A phenylalanine on a surface loop was the landmark of this site on a DUF4232 domain-containing protein from Mycobacteriaceae, and the starting design, an 89-residue minibinder, rested two helices against it. All structures and outcomes described here came from computational prediction, and none was measured.

Target sequence: MNMWKVSLPVIAAAFLAGCASEPVPPAAESVTTPAPSSAPAGPTTAVSTPPATVTVTAPPSSVAAEPQVTGPCADTDLVVSNEPLESQGSEYRLVLKFENVTSQACTLQGYPGADIVDVDLPVVHVERRQQIAAPLLTLAPGDIATADLQASDVNRETETPCGTWGQVVVVAPNAFQQRRLDVGMPTCSALISSVT

Starting binder: GEIDFLDLFDRNPRRFRRLLPRRYYRELKEFARYARRNGNGDYRFRRDDEGIERFIRRFAEYLRERYGPPYDIDLWRYLSAFQRILADQ

Backbone model:
Amino acid sequence: MNMWKVSLPVIAAAFLAGCASEPVPPAAESVTTPAPSSAPAGPTTAVSTPPATVTVTAPPSSVAAEPQVTGPCADTDLVVSNEPLESQGSEYRLVLKFENVTSQACTLQGYPGADIVDVDLPVVHVERRQQIAAPLLTLAPGDIATADLQASDVNRETETPCGTWGQVVVVAPNAFQQRRLDVGMPTCSALISSVT
Amino acid sequence: GEIDFLDLFDRNPRRFRRLLPRRYYRELKEFARYARRNGNGDYRFRRDDEGIERFIRRFAEYLRERYGPPYDIDLWRYLSAFQRILADQ
């Protein structure tokens, strides 16, 4: 249905393969084929639960209290911050952090919204990175979810410099409060990941 | 007062189209069609930010039912459009 989605695989290939290790397209080097270290986790055949017969000694009700989960994290439950801007070649990466600052657990899932803004330029709406899964996170008090915002200072379609920068504005997943961060980014090819 | 979503949308179709990305406008238009077919529903909301946000969450629930989880949407982009249109009323 959406014709512009057809071009996303090309962008994703460039980002997924080159962004972490190299900006150049031939980042399909053997780096992507390194054998993992060896440690297969122990087998998952922790299997056949012993049948719990009823009326076993009733355990004390609640021992180590798990945090109560109150539902999705609200805007007021979260503090949004960022790690220092990272760069490699023409590519830039900003790790966004979403901390649960309440005494209750809450859930977070999906993509933050983001804009890159400058007073003299049209607002750049950051696009979502195509991802197969967006995990549902349960954030205990003090837990931090993260997302990656990435962008380039080169316009790859025109092969010209993308010298415009703007201030990062972020909105938590499924939320409304705009959070203006004290950090800038270039505006080309901007993509954001879901929270993990 | 309360705002009737269908009245607001029908009186401002070009404003919503200009203020929203094309995909976002299309989904809001489909929601308007859905709301007309389900006329027993109440699609009014308070004019303040809390009322608008609550209405947008109802719209988000419609999208999740239609497309299945984990359909994900930038709710704040709708908030901005509604706020701009209502400020001119």

That phenylalanine, target F176, met binder residues E53, I56 and R57 from helix 4, and L75 and L79 from helix 5. The binder loop between these helices faced target R128, while binder W76 lay against the target's strands. Each design was made from the best one so far, called the parent, and compared with it. Substitutions always refer to the binder.

## Design 1: E53V/D74S

With E53V/D74S, predicted binding was much weaker. In the parent, E53 lay against target F176, and the loop residue D74 formed a salt bridge with target R128. The variant could not be placed reliably, so its contacts were unknown. Serine has no charge to offer an arginine, which may explain the loss, although the valine could also have contributed.

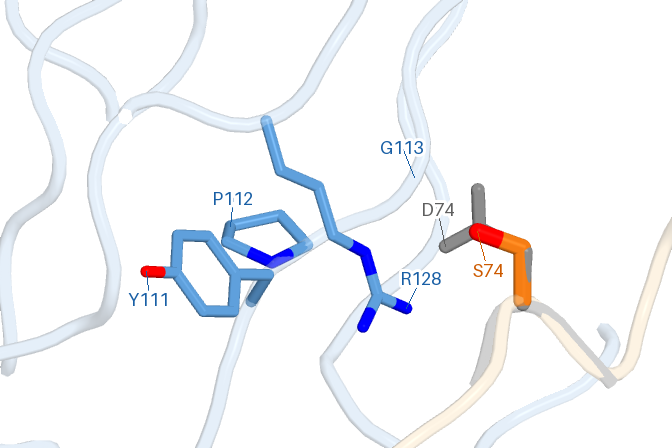
D74S near target Y111 and R128, with the variant laid onto the parent's pose, the old side chain gray, the new one orange and target residues blue. Only one of the repeated predictions is pictured each time, with dashes for its possible hydrogen bonds; the description keeps to bonds found in a majority of the models.

## Design 2: R23V/D72R

R23V/D72R came out far behind in the prediction, with no dependable pose. Binder R23, in helix 3, had made no lasting target contact. Binder D72 had rested against target G110, Y111 and R128, holding the last through a salt bridge and a backbone hydrogen bond. Reversing its charge probably turned attraction into repulsion.

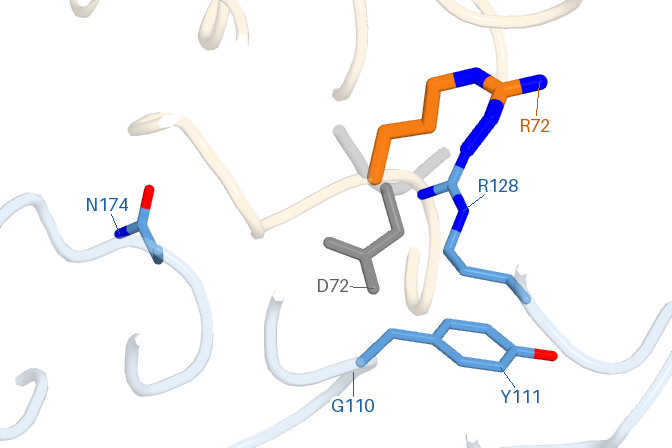
D72R with target G110, Y111, R128 and N174.

## Design 3: P70G/L75N

The modelled interface improved with P70G/L75N, and this design became the parent. Loop position 70 only grazed target Q109, as either proline or glycine. In helix 5, N75 kept leucine's packing against target N174 and F176 and added a hydrogen bond to the N174 backbone. Asparagine is close to leucine in size, but its amide can pair with an exposed peptide group. That plausibly helped, though the more flexible glycine may have too.

Nearby, binder D74 gained packing against target R128. The binder also gave up hydrogen bonds from R57 to target N174 and from I73 to target R128, along with W76's contact with target F176.

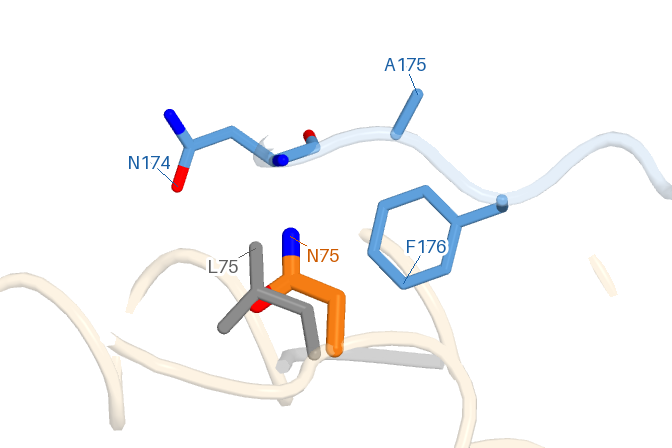
L75N beside target N174, A175 and F176, with the old binder laid onto the new pose.

## Design 4: R57L/D72W

Predicted affinity fell sharply with R57L/D72W, and no convincing complex emerged. Binder R57 had leaned on target F176, while binder D72 had touched target Y111 and paired with target R128. Tryptophan is bulky and uncharged, so the result again suggested a need for the small acid, without clearing R57L of a part in the loss.

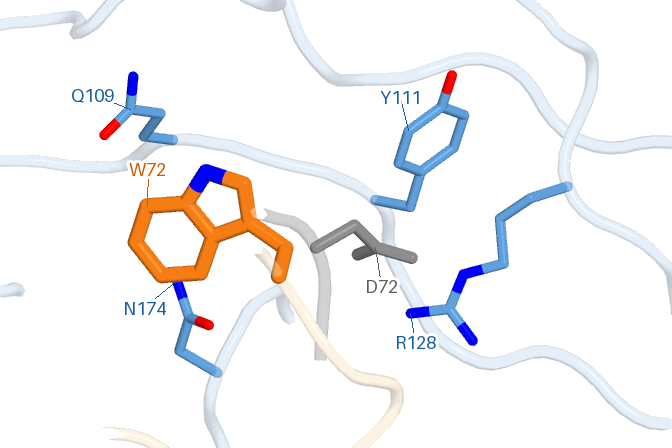
D72W laid onto the parent's pose, among target Q109, Y111, R128 and N174.

## Design 5: D74A/R77K

D74A/R77K made the modelled interaction much weaker and left the binder's placement uncertain. Alanine removed a carboxylate that had paired with target R128. Binder R77, in helix 5, had formed a salt bridge with target D115 and both packed against and hydrogen-bonded to target H125. Lysine keeps the charge but lacks arginine's flat guanidinium group, so either substitution could have been costly.

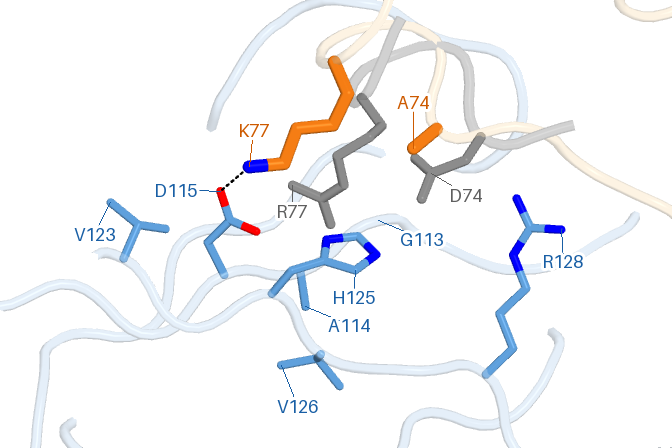
D74A/R77K with target D115, H125, R128 and their neighbours.

## Design 6: I73V/L79Y

I73V/L79Y came out ahead in the prediction, and both substitutions were carried forward. In the loop, valine only brushed target R128 and N174, as isoleucine had. In helix 5, tyrosine took over leucine's contact with target F176. Binder W76 stopped packing against target D115, and binder R77 lost its hydrogen bond to target H125. These contacts did not explain the gain.

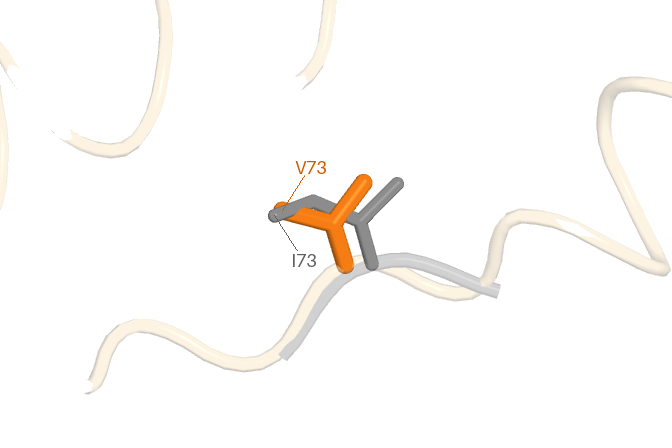
I73V, with no target residue near enough to be drawn.

## Design 7: I56F/R57I

The modelled interface deteriorated badly with I56F/R57I, which had no trustworthy pose. Both helix 4 residues had lain against target F176, and in this parent R57 again hydrogen-bonded to the backbone of target N174. Isoleucine's side chain cannot make that bond, and a phenylalanine at position 56 may have crowded the target's ring.

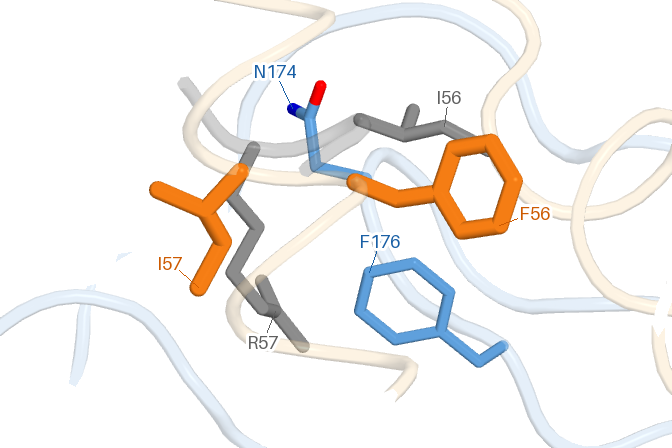
I56F/R57I next to target N174 and F176.

## Design 8: P21G/D42L/F55L

Predicted binding was about the same with P21G/D42L/F55L, so the parent was kept. Loop positions 21 and 42 and helix 4 position 55 had no persistent target contact before or after, which probably explains their tolerance. Binder W76 picked up packing against target G113 and D115 without evident benefit.

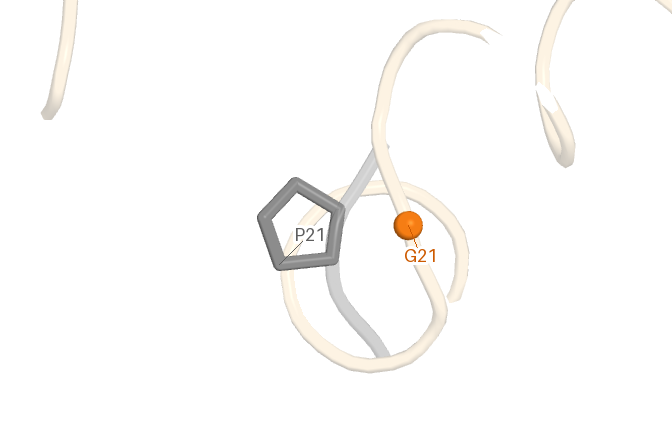
P21G, with no target residue within drawing distance.

## Design 9: Y24Q/R64L/W76M

Y24Q/R64L/W76M brought a large fall in predicted affinity, and the complex could not be modelled with confidence. Binder Y24, in helix 3, had merely skimmed target R128. Binder R64, in helix 4, had hydrogen-bonded to target N174, which leucine's side chain cannot do. Binder W76 had covered target V171 and Q178 and hydrogen-bonded to target D115. Flexible methionine was probably a poor replacement for that broad ring, but the effects could not be separated.

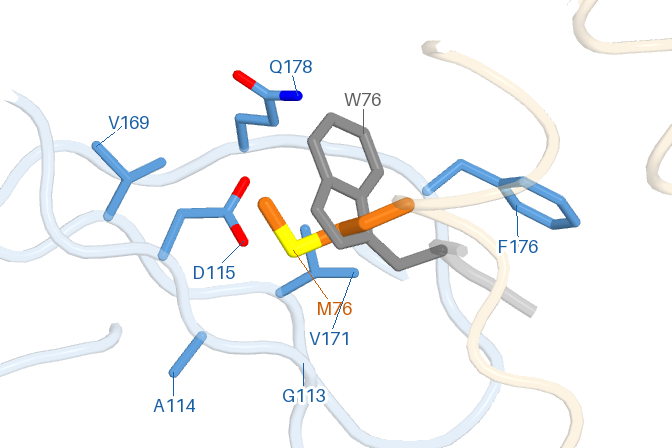
W76M among target residues including D115, V169, V171 and Q178.

## Design 10: R57L/D74K/R77Y

R57L/D74K/R77Y finished far behind the parent in the prediction, and the pose shifted. Binder L57 still met target F176 but lacked the hydrogen bond to target N174. Binder K74 lost the salt bridge to target R128 and scarcely reached target V126. Binder Y77 stayed against target H125 and hydrogen-bonded to both it and target D115, which evidently did not compensate.

The shift also brought binder E53 close to the like charge of target D75. Binder D72 traded packing against target Y111 for target R128, binder N75 lost packing against target N174, and binder W76 gained contact with target G113.

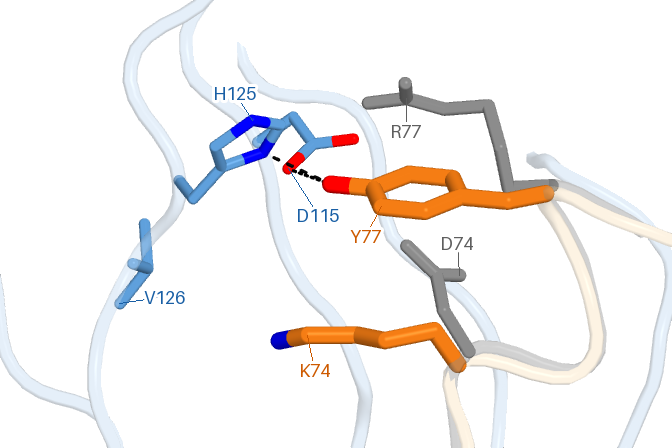
D74K/R77Y near target D115, H125 and V126, with the old binder laid onto the new pose.

## Design 11: I56L/W76K

The modelled interaction got much weaker with I56L/W76K. Binder L56 still touched target F176, though binder N75 lost its packing against target N174. Binder K76 looked well connected: it lay along target G113, D115, V171 and Q178, with a salt bridge to D115 and a hydrogen bond to Q178. Burying a charge means stripping away water, however, and a thin chain covers less surface than an indole ring. Those costs may have outweighed the new bonds, and I56L may have added to them.

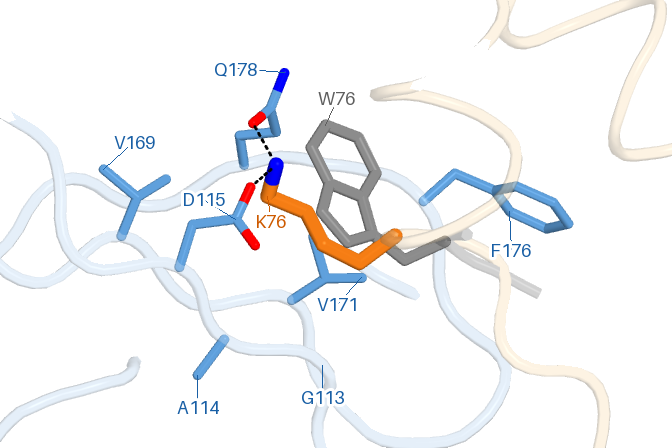
W76K with target G113, D115, V171, Q178 and surrounding residues.

## Design 12: P69L/N75H/R77E

Predicted binding was far weaker for P69L/N75H/R77E, whose pose remained unresolved. The loop residue P69 had hardly touched target Q109. The larger histidine may have disrupted asparagine's fit against target N174 and F176, while glutamate replaced the arginine on target H125 with a negative charge that target D115 could repel.

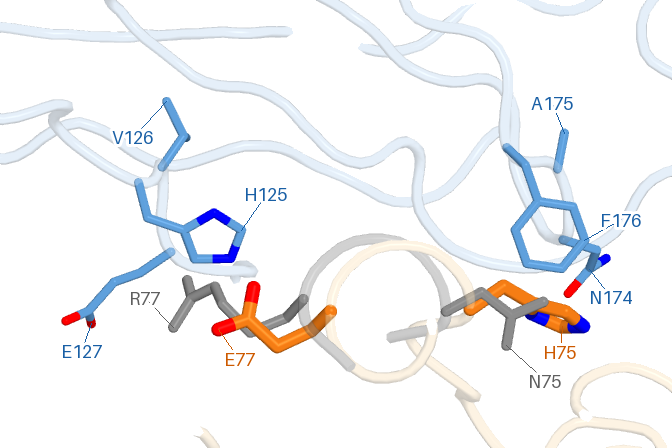
N75H/R77E with target residues including H125, E127, N174 and F176.

## Design 13: Y25F/D42L

Y25F/D42L left predicted affinity essentially unchanged and was not carried forward. Neither position 25 in helix 3 nor loop position 42 engaged the target consistently, with the old side chains or the new.

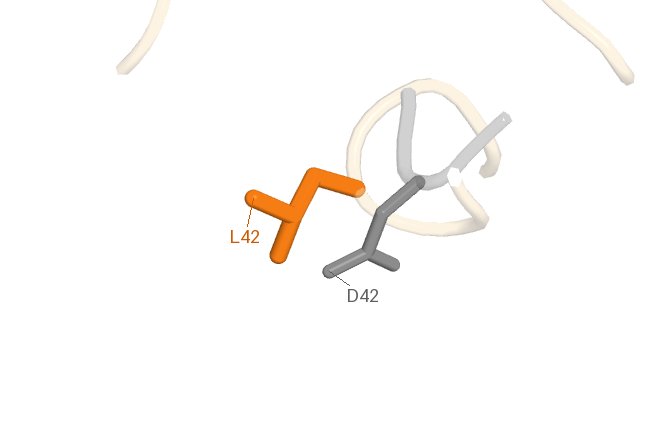
D42L, with no target residue close enough to appear.

## Design 14: Y78F/Y79L

Y78F/Y79L came out roughly level in the prediction, and the parent stayed. In helix 5, position 78 made no regular target contact either way, and the restored L79 lay against target F176 as tyrosine had. This suggested that position 79 did not need an aromatic ring, and cautioned against crediting design 6 to tyrosine alone.

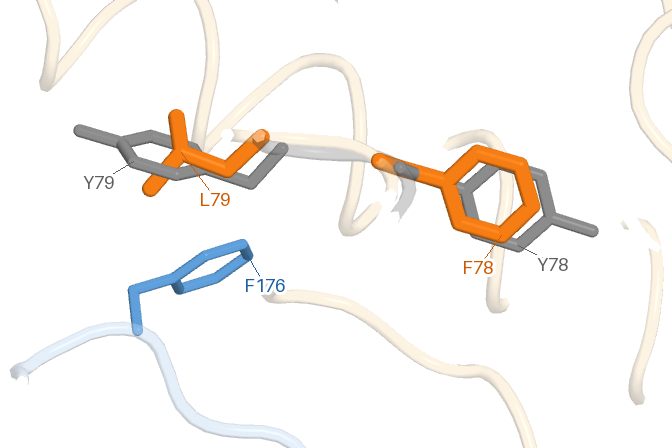
Y78F/Y79L with target F176.

## Design 15: R57E/R77H

With R57E/R77H, the modelled interface deteriorated greatly. Binder E57 remained against target F176 but lost the hydrogen bond to the backbone of target N174. Binder H77 kept the packing against target H125 and added a hydrogen bond to it. Such modest contact changes hardly explained so large a loss; the shift toward negative charge may have mattered.

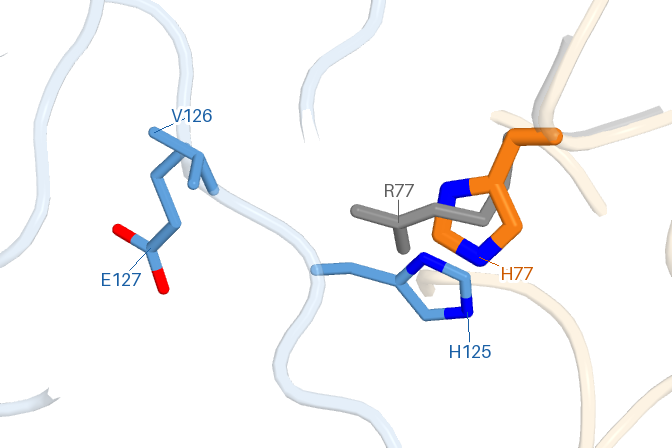
R77H beside target H125, V126 and E127.

## Design 16: F45V/E61D/S80Q

Predicted affinity rose with F45V/E61D/S80Q, which became the parent. Loop position 45 and helix 4 position 61 had no stable target contact before or after. In helix 5, the longer Q80 formed a hydrogen bond to target D115 that serine had not made. Binder W76 gave up its own hydrogen bond to that aspartate and settled against target G113, A114 and D115. Glutamine may have freed the ring to pack more fully, although S80Q was never tested alone.

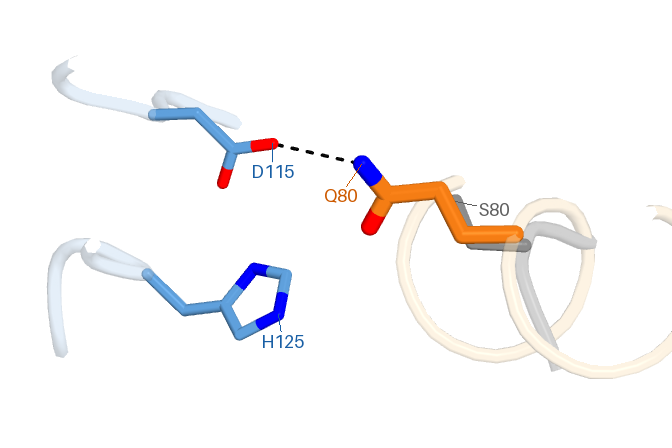
S80Q with target D115 and H125.

## The resulting binder

Design 16 was the best overall, with much stronger predicted binding than the start and a confidently modelled interface. It carried F45V/E61D/P70G/I73V/L75N/L79Y/S80Q.

Final binder: GEIDFLDLFDRNPRRFRRLLPRRYYRELKEFARYARRNGNGDYRVRRDDEGIERFIRRFADYLRERYGPGYDVDNWRYYQAFQRILADQ

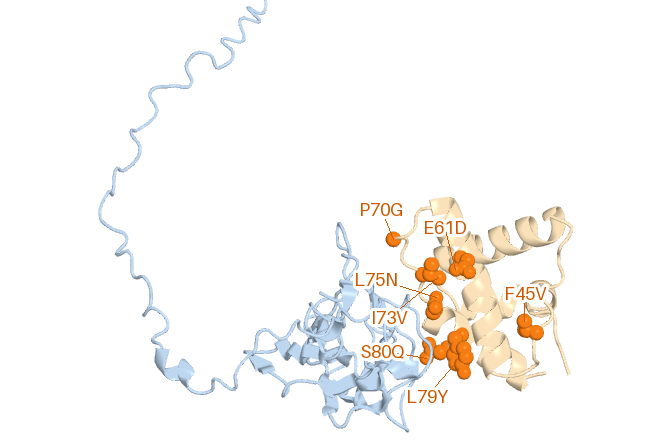
The whole final complex, with the target pale blue, the binder pale orange and side chains that differ from the start as orange spheres.

## What the predictions favored

Around target F176, the predictions favored a cradle of binder E53, I56 and R57, with either tyrosine or leucine at 79. Target N174 was served by hydrogen-bonding side chains, binder R64 and N75, and target R128 by the small acids at binder positions 72 and 74. On the strand surface around target V171, the preferred arrangement was the broad ring of binder W76, flanked by binder R77 on target H125 and the amide of binder Q80 reaching target D115.

The changes to avoid, by these predictions, were removing either loop acid, exchanging the tryptophan for a slender chain, and replacing binder R57 or R77. Every design that did so fell far behind, even when it gained polar contacts, though each carried other substitutions that may have shared the blame.